Reading the interface of a minibinder against a DUF559 protein

The target is a DUF559 domain-containing protein from Actinomyces, possibly just one domain of it: MLIAFMRCVEPLDALIALDAALRGGMIAKEMHARLRGNRNGQLRQLLNRANPKARSPLETIARYELEEAGATPEAGAELPIGELDLLLGRLDIETDGHEFHSQRADWEHDRHRDQWLIAHGYTPLRLTARQVLAHQTVELVRPVAQRLGWWPDCASRP

The starting design is a 63-residue minibinder: SDDEEILAFLERIYRIRKELVELEYKEGVINDKQFKKQKKELKKAYKVIERLRRKIEEERRRR

Modelled complex:
């Protein structure tokens, strides 16, 4: 019954659910045990990629697509100005999940954060919710990361 | 209880997908026709989840 349902579920949807479950208190070790003997190899592989630091489905979508393209972004890197969404070298990839319903104060905070990042050798790149939901993450991130030297060499080959 | 944990996970997938479909429509990523198609698929998925829930409840009552 689980296997039949999983045939209708895209890997990305499952990963979003796993990230959310981990963030909500699911224990990865206990879930691995539950998935071991029930022909859930695909779900176990996705659980290995799950990360409780994803704060929204937009972060998970962006991370998943970058990983599928061969990049290895770091989720939730801690800096003095706060926790980043995704970090690829010194490219800070932010999803609009934190800015989507911004007030004036939120907008100003984000500009101060970007100024700090630039002053300390980081390059902030903000993706909108529309861009992420339209699956444009790799299209937008890869050219910037390649120019800055932080895209993996193997993944940059056609 | 393993079945109950699997059901809870599947319900989470359903709710997240429903929220994403609504956001995709709000952001203009999908049009009216695509939105209706996606909502139809969500109704199919919900029916599968409900069948599983009923089976688990029936097995629990047989103890």
């Amino acid at each position: 019954m689980l296997i039949a349902f999983m045939r209708c579920v895209e890997p990305l949807d499952a990963l979003i659910a796993l990230d959310a479950a981990l963030r909500g208190g699911m224990i990865a070790k206990e879930m691995h045990a539950r998935l071991r003997g029930n022909r859930n190899g695909q779900l176990r592989q996705l659980l290995n990629r799950a990360n409780p630091k994803a704060r929204s489905p937009l972060e998970t979508i962006a991370r998943y697509e970058l990983e599928e393209a061969g990049a290895t972004p770091e989720a939730g890197a801690e800096l003095p100005i706060g926790e980043l969404d995704l970090l690829l070298g010194r490219l800070d990839i932010e999803t609009d999940g934190h800015e989507f319903h911004s007030q004036r104060a939120d907008w100003e905070h984000d500009r101060h954060r970007d100024q700090w990042l630039i002053a300390h050798g980081y390059t902030p790149l903000r993706l909108t919710a529309r861009q992420v939901l339209a699956h444009q993450t790799v299209e937008l991130v890869r050219p910037v990361a390649q120019r800055l030297g932080w895209w993996p060499d193997c993944a940059s080959r056609p | 209880s393993d079945d109950e944990e699997i059901l809870a996970f599947l319900e989470r997938i359903y709710r997240i997908r429903k929220e994403l479909v609504e956001l995709e429509y709000k952001e203009g990523v999908i049009n009216d026709k695509q939105f209706k198609k996606q909502k139809k698929e969500l109704k199919k998925a919900y029916k599968v989840i409900e069948r599983l829930r009923r089976k688990i409840e029936e097995e629990r009552r047989r103890r």

The binder's first helix lies along a mostly helical, largely nonpolar site. Its early turns meet target Leu2, Phe5 and Arg34, its middle covers target Ala17, Ala20 and Ala21 beside a salt bridge to target Asp13, and its far end reaches target Pro57, Arg130 and Leu133. The second helix touches only target Met1 and Phe5. Every structure and binding outcome here is computed, with no measurement behind it.

1. Is predicted binding preserved in the E19W mutant? No, it is reduced. Binder Glu19, in the first helix, has no steady target contact. The tryptophan reaches target Pro57, as binder Ile16 now does too. These added contacts do not explain the loss, and we keep the starting design.

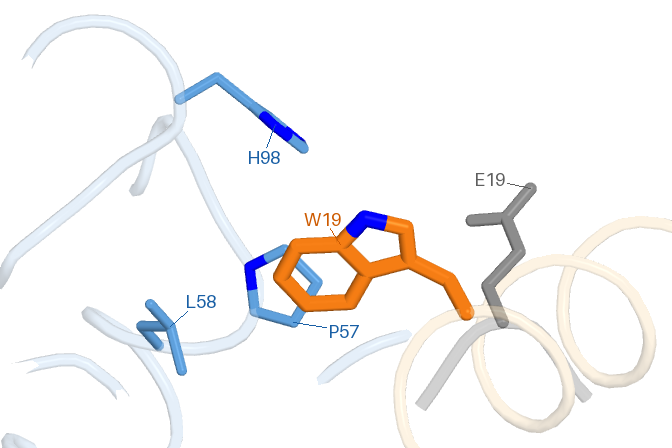
E19W near target Pro57, Leu58 and His98, with the old side chain gray, the new one orange and target residues blue. Throughout, dashed lines are the polar contacts of just the one model drawn; the text goes by what most predictions agree on, which may be fewer bonds.

2. Do E5F and I6A leave the target more firmly bound? Yes, more firmly, the prediction says. Binder Glu5 lies against target Arg34, while phenylalanine also reaches target Met6 and Met26, whose flexible, nonpolar side chains suit a ring. Binder Ala6 keeps target Leu2 and adds Ile3 and Met6, and binder Phe9 gains target Ala14. The smaller residue may let the helix settle closer, though we cannot divide the credit. Both substitutions go forward.

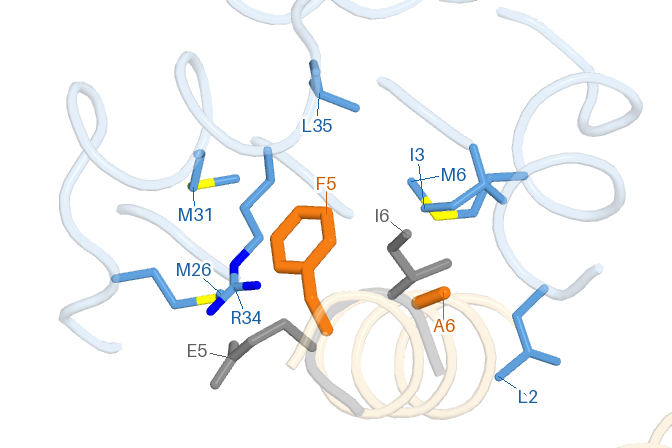
E5F and I6A among target Leu2, Ile3, Met6, Met26 and Arg34.

3. What would you expect E19Y with E24P to do? They are predicted to weaken binding greatly. No reliable bound arrangement emerges, so we have nothing to compare with binder Glu24's former contact on target Leu133. Proline lacks the backbone hydrogen that a helix needs, making it the likelier culprit, but the tyrosine is not cleared. We keep neither.

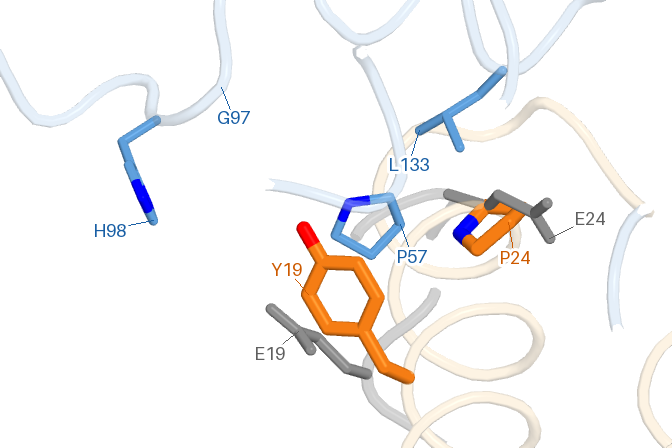
E19Y and E24P with target Pro57, His98 and Leu133.

4. Does E19W help now that the binder carries Phe5 and Ala6? No, predicted binding stays about the same. The tryptophan again finds target Pro57, but binder Leu20 lets go of it. One contact seems simply to replace another, and the best design so far stands.

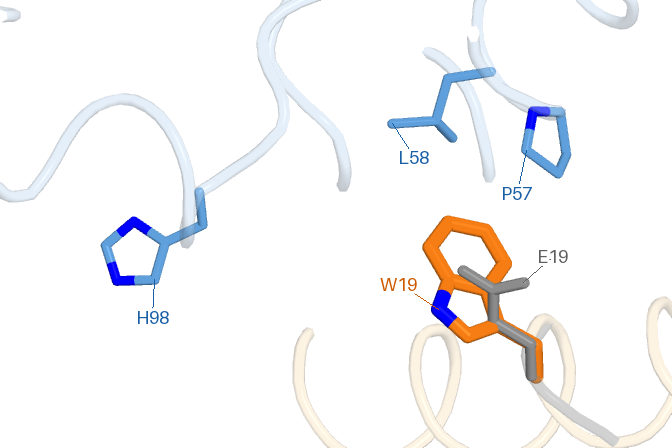
E19W beside target Pro57, Leu58 and His98.

5. Is binding impaired by E27I with L52F? Yes, the prediction has it impaired. At the end of the first helix, binder Ile27 keeps the glutamate's contacts with target Ala129 and Arg130 and adds a backbone hydrogen bond to the latter. In the second helix, phenylalanine rests on target Leu2 as leucine did, while binder Asp3 loses that residue. Giving up a negative charge near an arginine may cost something, but the contacts settle little. The pair is dropped.

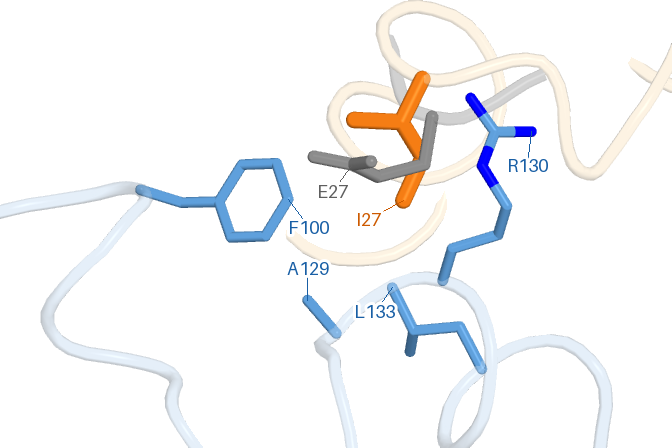
E27I beside target Ala129, Arg130 and Leu133.

6. True or false: E24D with L52V strengthens binding. False; predicted binding gets weaker, and the binder sits differently. Binder Asp24 exchanges the glutamate's packing on target Leu133 for a salt bridge with target Arg130. Binder Val52 only grazes target Met1 and Phe5, where leucine rested on target Leu2. The new charge pair apparently cannot repay the lost packing, so we move on without them.

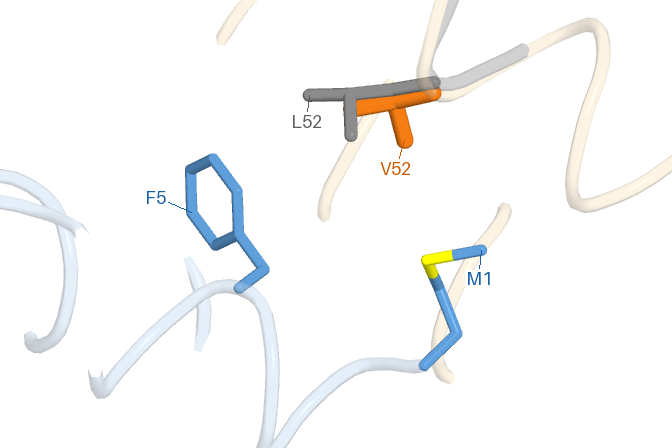
L52V near target Met1 and Phe5, with the old binder laid onto the new pose.

7. Is binding preserved with F5E, A6I and R12F together? No, it is predicted to fall sharply. Binder Glu5 forms a salt bridge with target Arg34 but abandons the methionines, and binder Ile6 makes no steady contact. Binder Phe12 covers target Ala20 and Ala21, missing the Ala17 that arginine reached. The binder also shifts, bringing its Glu27 near the like charge of target Glu99. Undoing the earlier gain plausibly explains much of this, and all three are discarded.

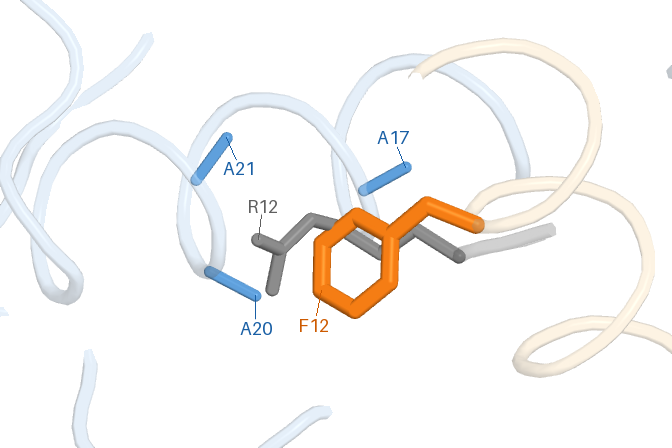
R12F over target Ala17, Ala20 and Ala21.

8. Do R12Y, I16N and E19W hold the target more firmly than the best design so far? Yes, more firmly, as modelled. Binder Tyr12 keeps arginine's contacts with target Ala17, Ala20 and Ala21 and adds Met26; small alanines leave a surface that a flat ring can cover. Binder Asn16 keeps target Ile16 and trades Ala17 for Pro57. Binder Trp19 now spans target Pro57, Leu58 and His98, and binder Phe5 gains target Leu35. Since tryptophan alone brought no benefit, its partners probably matter. All three go forward.

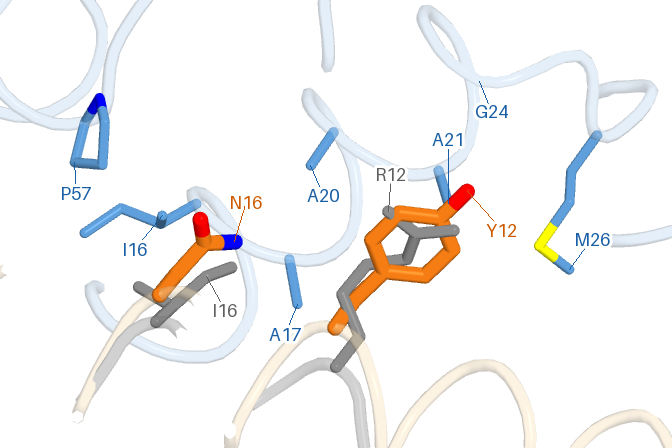
R12Y and I16N with target Ile16, Ala17, Ala20, Ala21, Met26 and Pro57.

9. What should D2K, F5R and E27R do to binding? They are expected to weaken it greatly. Binder Lys2 loses the aspartate's salt bridge to target Arg34, and binder Arg5 merely brushes the pocket that phenylalanine filled. Both put positive charge near that target arginine, which probably repels them. Binder Arg27 gains a salt bridge with target Asp96 but gives up packing on target Ala129, Arg130 and Leu133. None is kept.

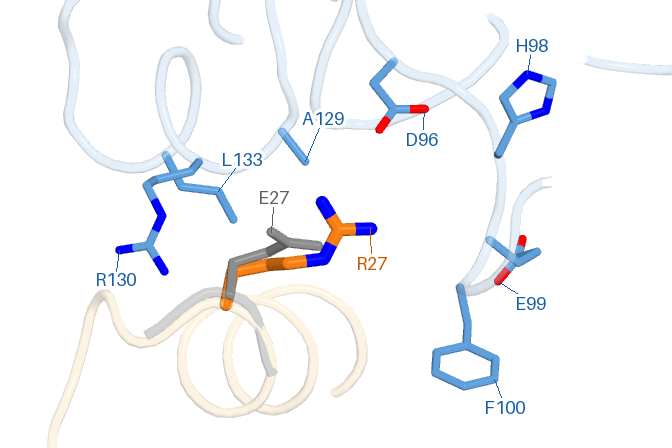
E27R among target Asp96, Glu99, Ala129, Arg130 and Leu133.

10. Does the mutant with S1W, F5E and N16Y bind better? No, far worse, by prediction. Binder Trp1 reaches target Leu18, Ile27 and Met31, where serine only skimmed target Arg34, and binder Tyr16 adds target Ala20. But Glu5 again trades a nonpolar pocket for a salt bridge to target Arg34, which binder Asp2 loses, and binder Trp19 slips off target Leu58 and His98. New aromatic contacts seem unable to offset these losses, so the set is rejected.

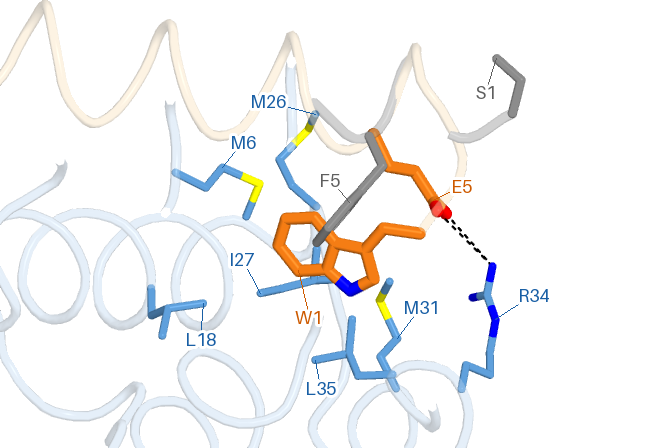
F5E and S1W with target Met6, Leu18, Met26, Ile27, Met31 and Arg34.

11. Is binding impaired by F9T? Yes, it is predicted to suffer. Binder Phe9 spreads across target Met6, Ala14, Ala17 and Leu18, while the short, polar threonine reaches only Met6. Binder Phe5 also loses target Leu35, and binder Trp19 loses target His98. This lone substitution suggests that the hollow needs a large nonpolar side chain, and Phe9 stays.

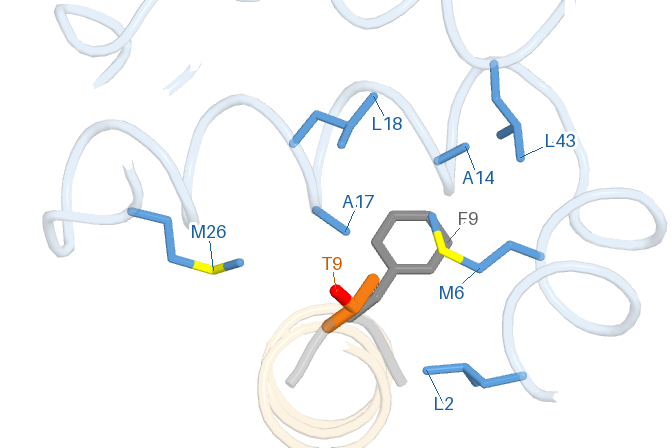
F9T among target Met6, Ala14, Ala17 and Leu18.

12. True or false: F5L, N16D and E27Q together strengthen binding. False; computed binding gets much weaker. Binder Leu5 retains only target Met26 from the ring's pocket, so being nonpolar may not be enough. Binder Asp16 keeps target Pro57 but loses Ile16, perhaps because a charge suits that surface poorly. Binder Gln27 hydrogen-bonds to target Glu99 and Arg130 in place of the glutamate's packing. We cannot apportion the blame, and we keep none.

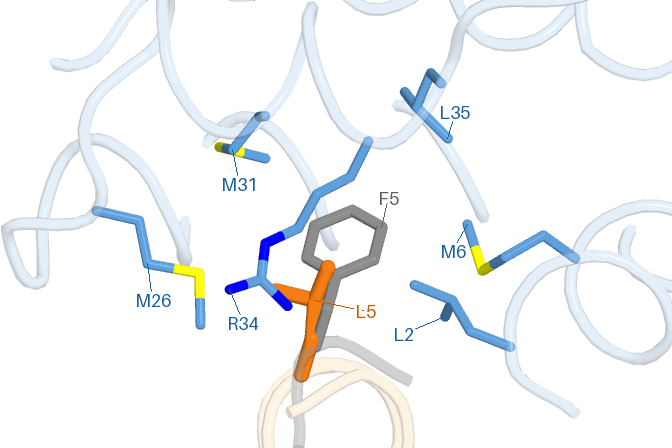
F5L with target Met6, Met26, Met31, Arg34 and Leu35.

13. Is binding preserved in the mutant with S1N and Y12F? No, the prediction is that it declines. Binder Asn1 grazes target Arg34 just as serine does, and binder Phe12 touches the same target alanines and Met26 as tyrosine. Only binder Ala8's contact with target Met26 disappears. The tyrosine hydroxyl may matter, but these contacts do not show how, and Ser1 changes too. Both original residues stay.

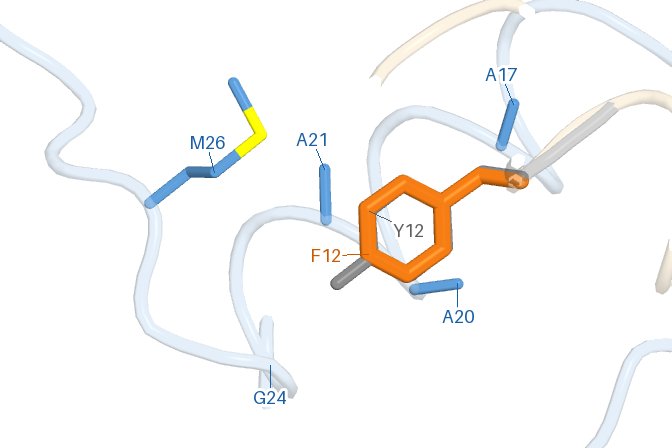
Y12F over target Ala17, Ala20, Ala21 and Met26.

14. Does I13V leave the target more firmly bound? Yes, more firmly, according to the prediction. In the middle of the first helix, valine keeps isoleucine's contact with target Val9 and adds Ala17. Binder Asp3 gains a hydrogen bond to the backbone of target Leu2, binder Ala6 gains target Ile3, and binder Phe9 gains target Val9. Binder Tyr12 loses target Met26 and binder Trp19 loses target His98, but removing one methyl group seems to let the helix seat better overall. Val13 goes forward.

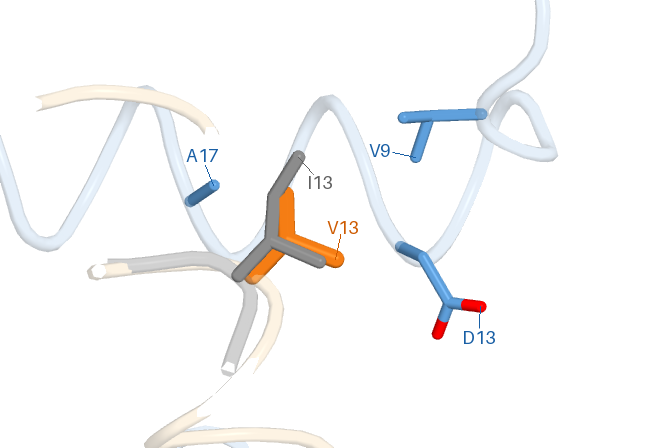
I13V beside target Val9, Asp13 and Ala17.

15. What would you expect from K43E? Probably nothing: predicted binding holds level. This reverses a charge on the binder's second helix, where neither side chain steadily touches the target. Binder Glu27 picks up target Leu133, to no evident benefit, and Lys43 stays.

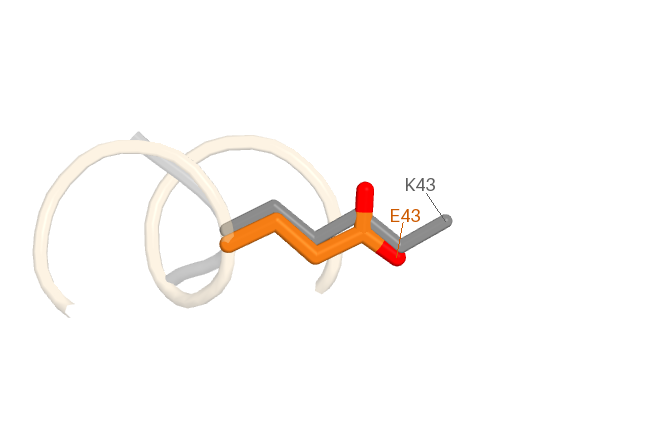
K43E, with no target residue close enough to draw.

16. Does R51A make the binder bind better? No, modelled binding stays about the same. Alanine favors helices, but neither it nor the arginine engages the target from this second-helix position. Binder Glu27 again touches target Leu133, and the best design so far is unchanged.

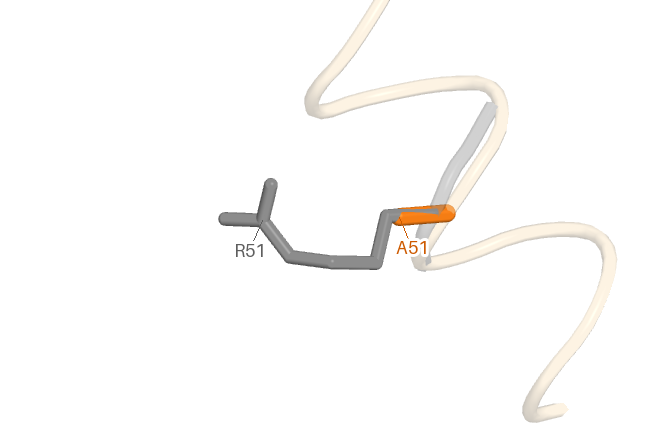
R51A, with no target residue near enough to show.

17. Is binding impaired by R15V, R51A and E59Q together? No, it is predicted to be preserved. These remove charges from both binder helices, at positions without steady target contact before or after, which probably explains the indifference. The contact between binder Glu27 and target Leu133 recurs, and nothing is carried forward.

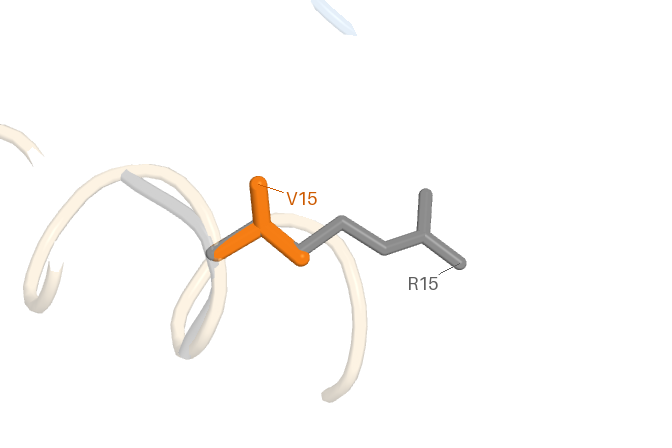
R15V, with no target residue close enough to draw.

18. True or false: Q38S strengthens binding. False; predicted binding is essentially unchanged. One polar side chain replaces another on the binder's second helix, and neither holds on to the target. Gln38 stays.

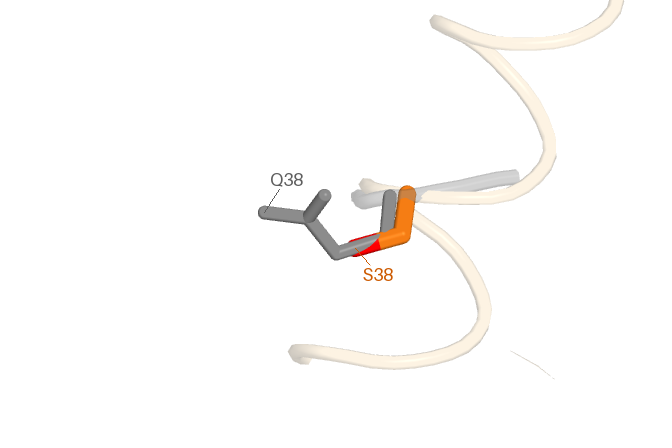
Q38S, with no target residue near enough to show.

19. Is binding preserved in the F5Y mutant? No, the prediction has it reduced. Tyrosine keeps target Met6, Met26, Met31 and Arg34 but loses Leu35. Although binder Tyr12 regains target Met26, binder Asp2 and Ala6 lose target Ile3, and binder Asp3 loses its hydrogen bond to target Leu2. The added hydroxyl probably fits this nonpolar pocket poorly and unsettles the start of the helix. Phe5 stays.

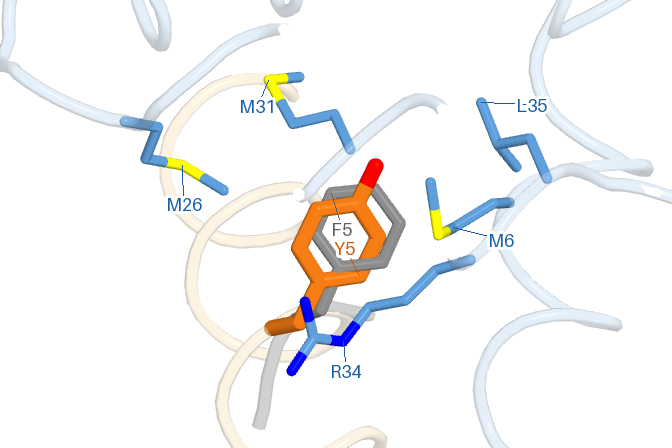
F5Y among target Met6, Met26, Met31, Arg34 and Leu35.

The best design overall is the mutant from step 14, carrying E5F, I6A, R12Y, I13V, I16N and E19W. It has a confidently modelled interface and is predicted to bind far better than the start: SDDEFALAFLEYVYRNRKWLVELEYKEGVINDKQFKKQKKELKKAYKVIERLRRKIEEERRRR

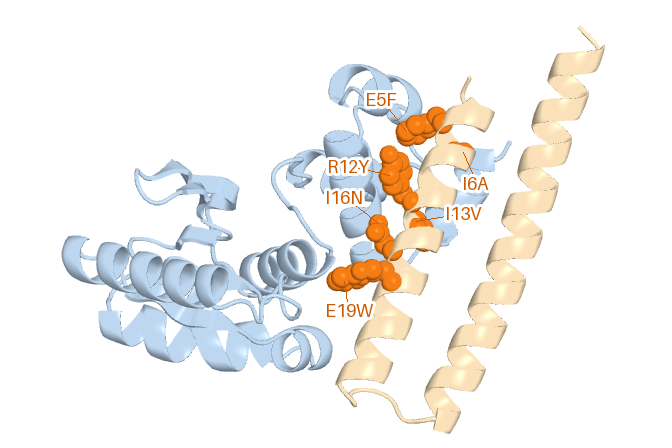
The whole final complex, with the target pale blue, the binder pale orange and the side chains that differ from the start as orange spheres.

So what does this target want? The predictions favor an interface carried by the first helix, with phenylalanine at binder position 5, against target Met6, Met26, Met31 and Leu35, and at position 9, over target Ala14, Ala17 and Leu18. Both lose ground when replaced singly. Beside them, smaller nonpolar residues are favored: valine at 13 and, on the evidence of paired changes, alanine at 6. Binder Tyr12 over the target's alanines, Asn16 against target Ile16, and Trp19 on target Pro57 and Leu58 are supported only as a set.

Around this core, the favored design keeps binder Asp2 paired with target Arg34 and binder Arg17 with target Asp13. Binder Leu20 rests on target Pro57 and Ile61, binder Leu23, Glu24, Glu27 and Val29 cover the patch around target Arg130 and Leu133, and binder Leu52 meets target Leu2 and Phe5. None of these is tested alone.

The predictions argue against proline within the first helix, positive charge near target Arg34, and trading nonpolar packing for a salt bridge, though each of these lessons comes from combined substitutions. The changes tried at binder positions 15, 38, 43, 51 and 59, away from the interface, make little predicted difference.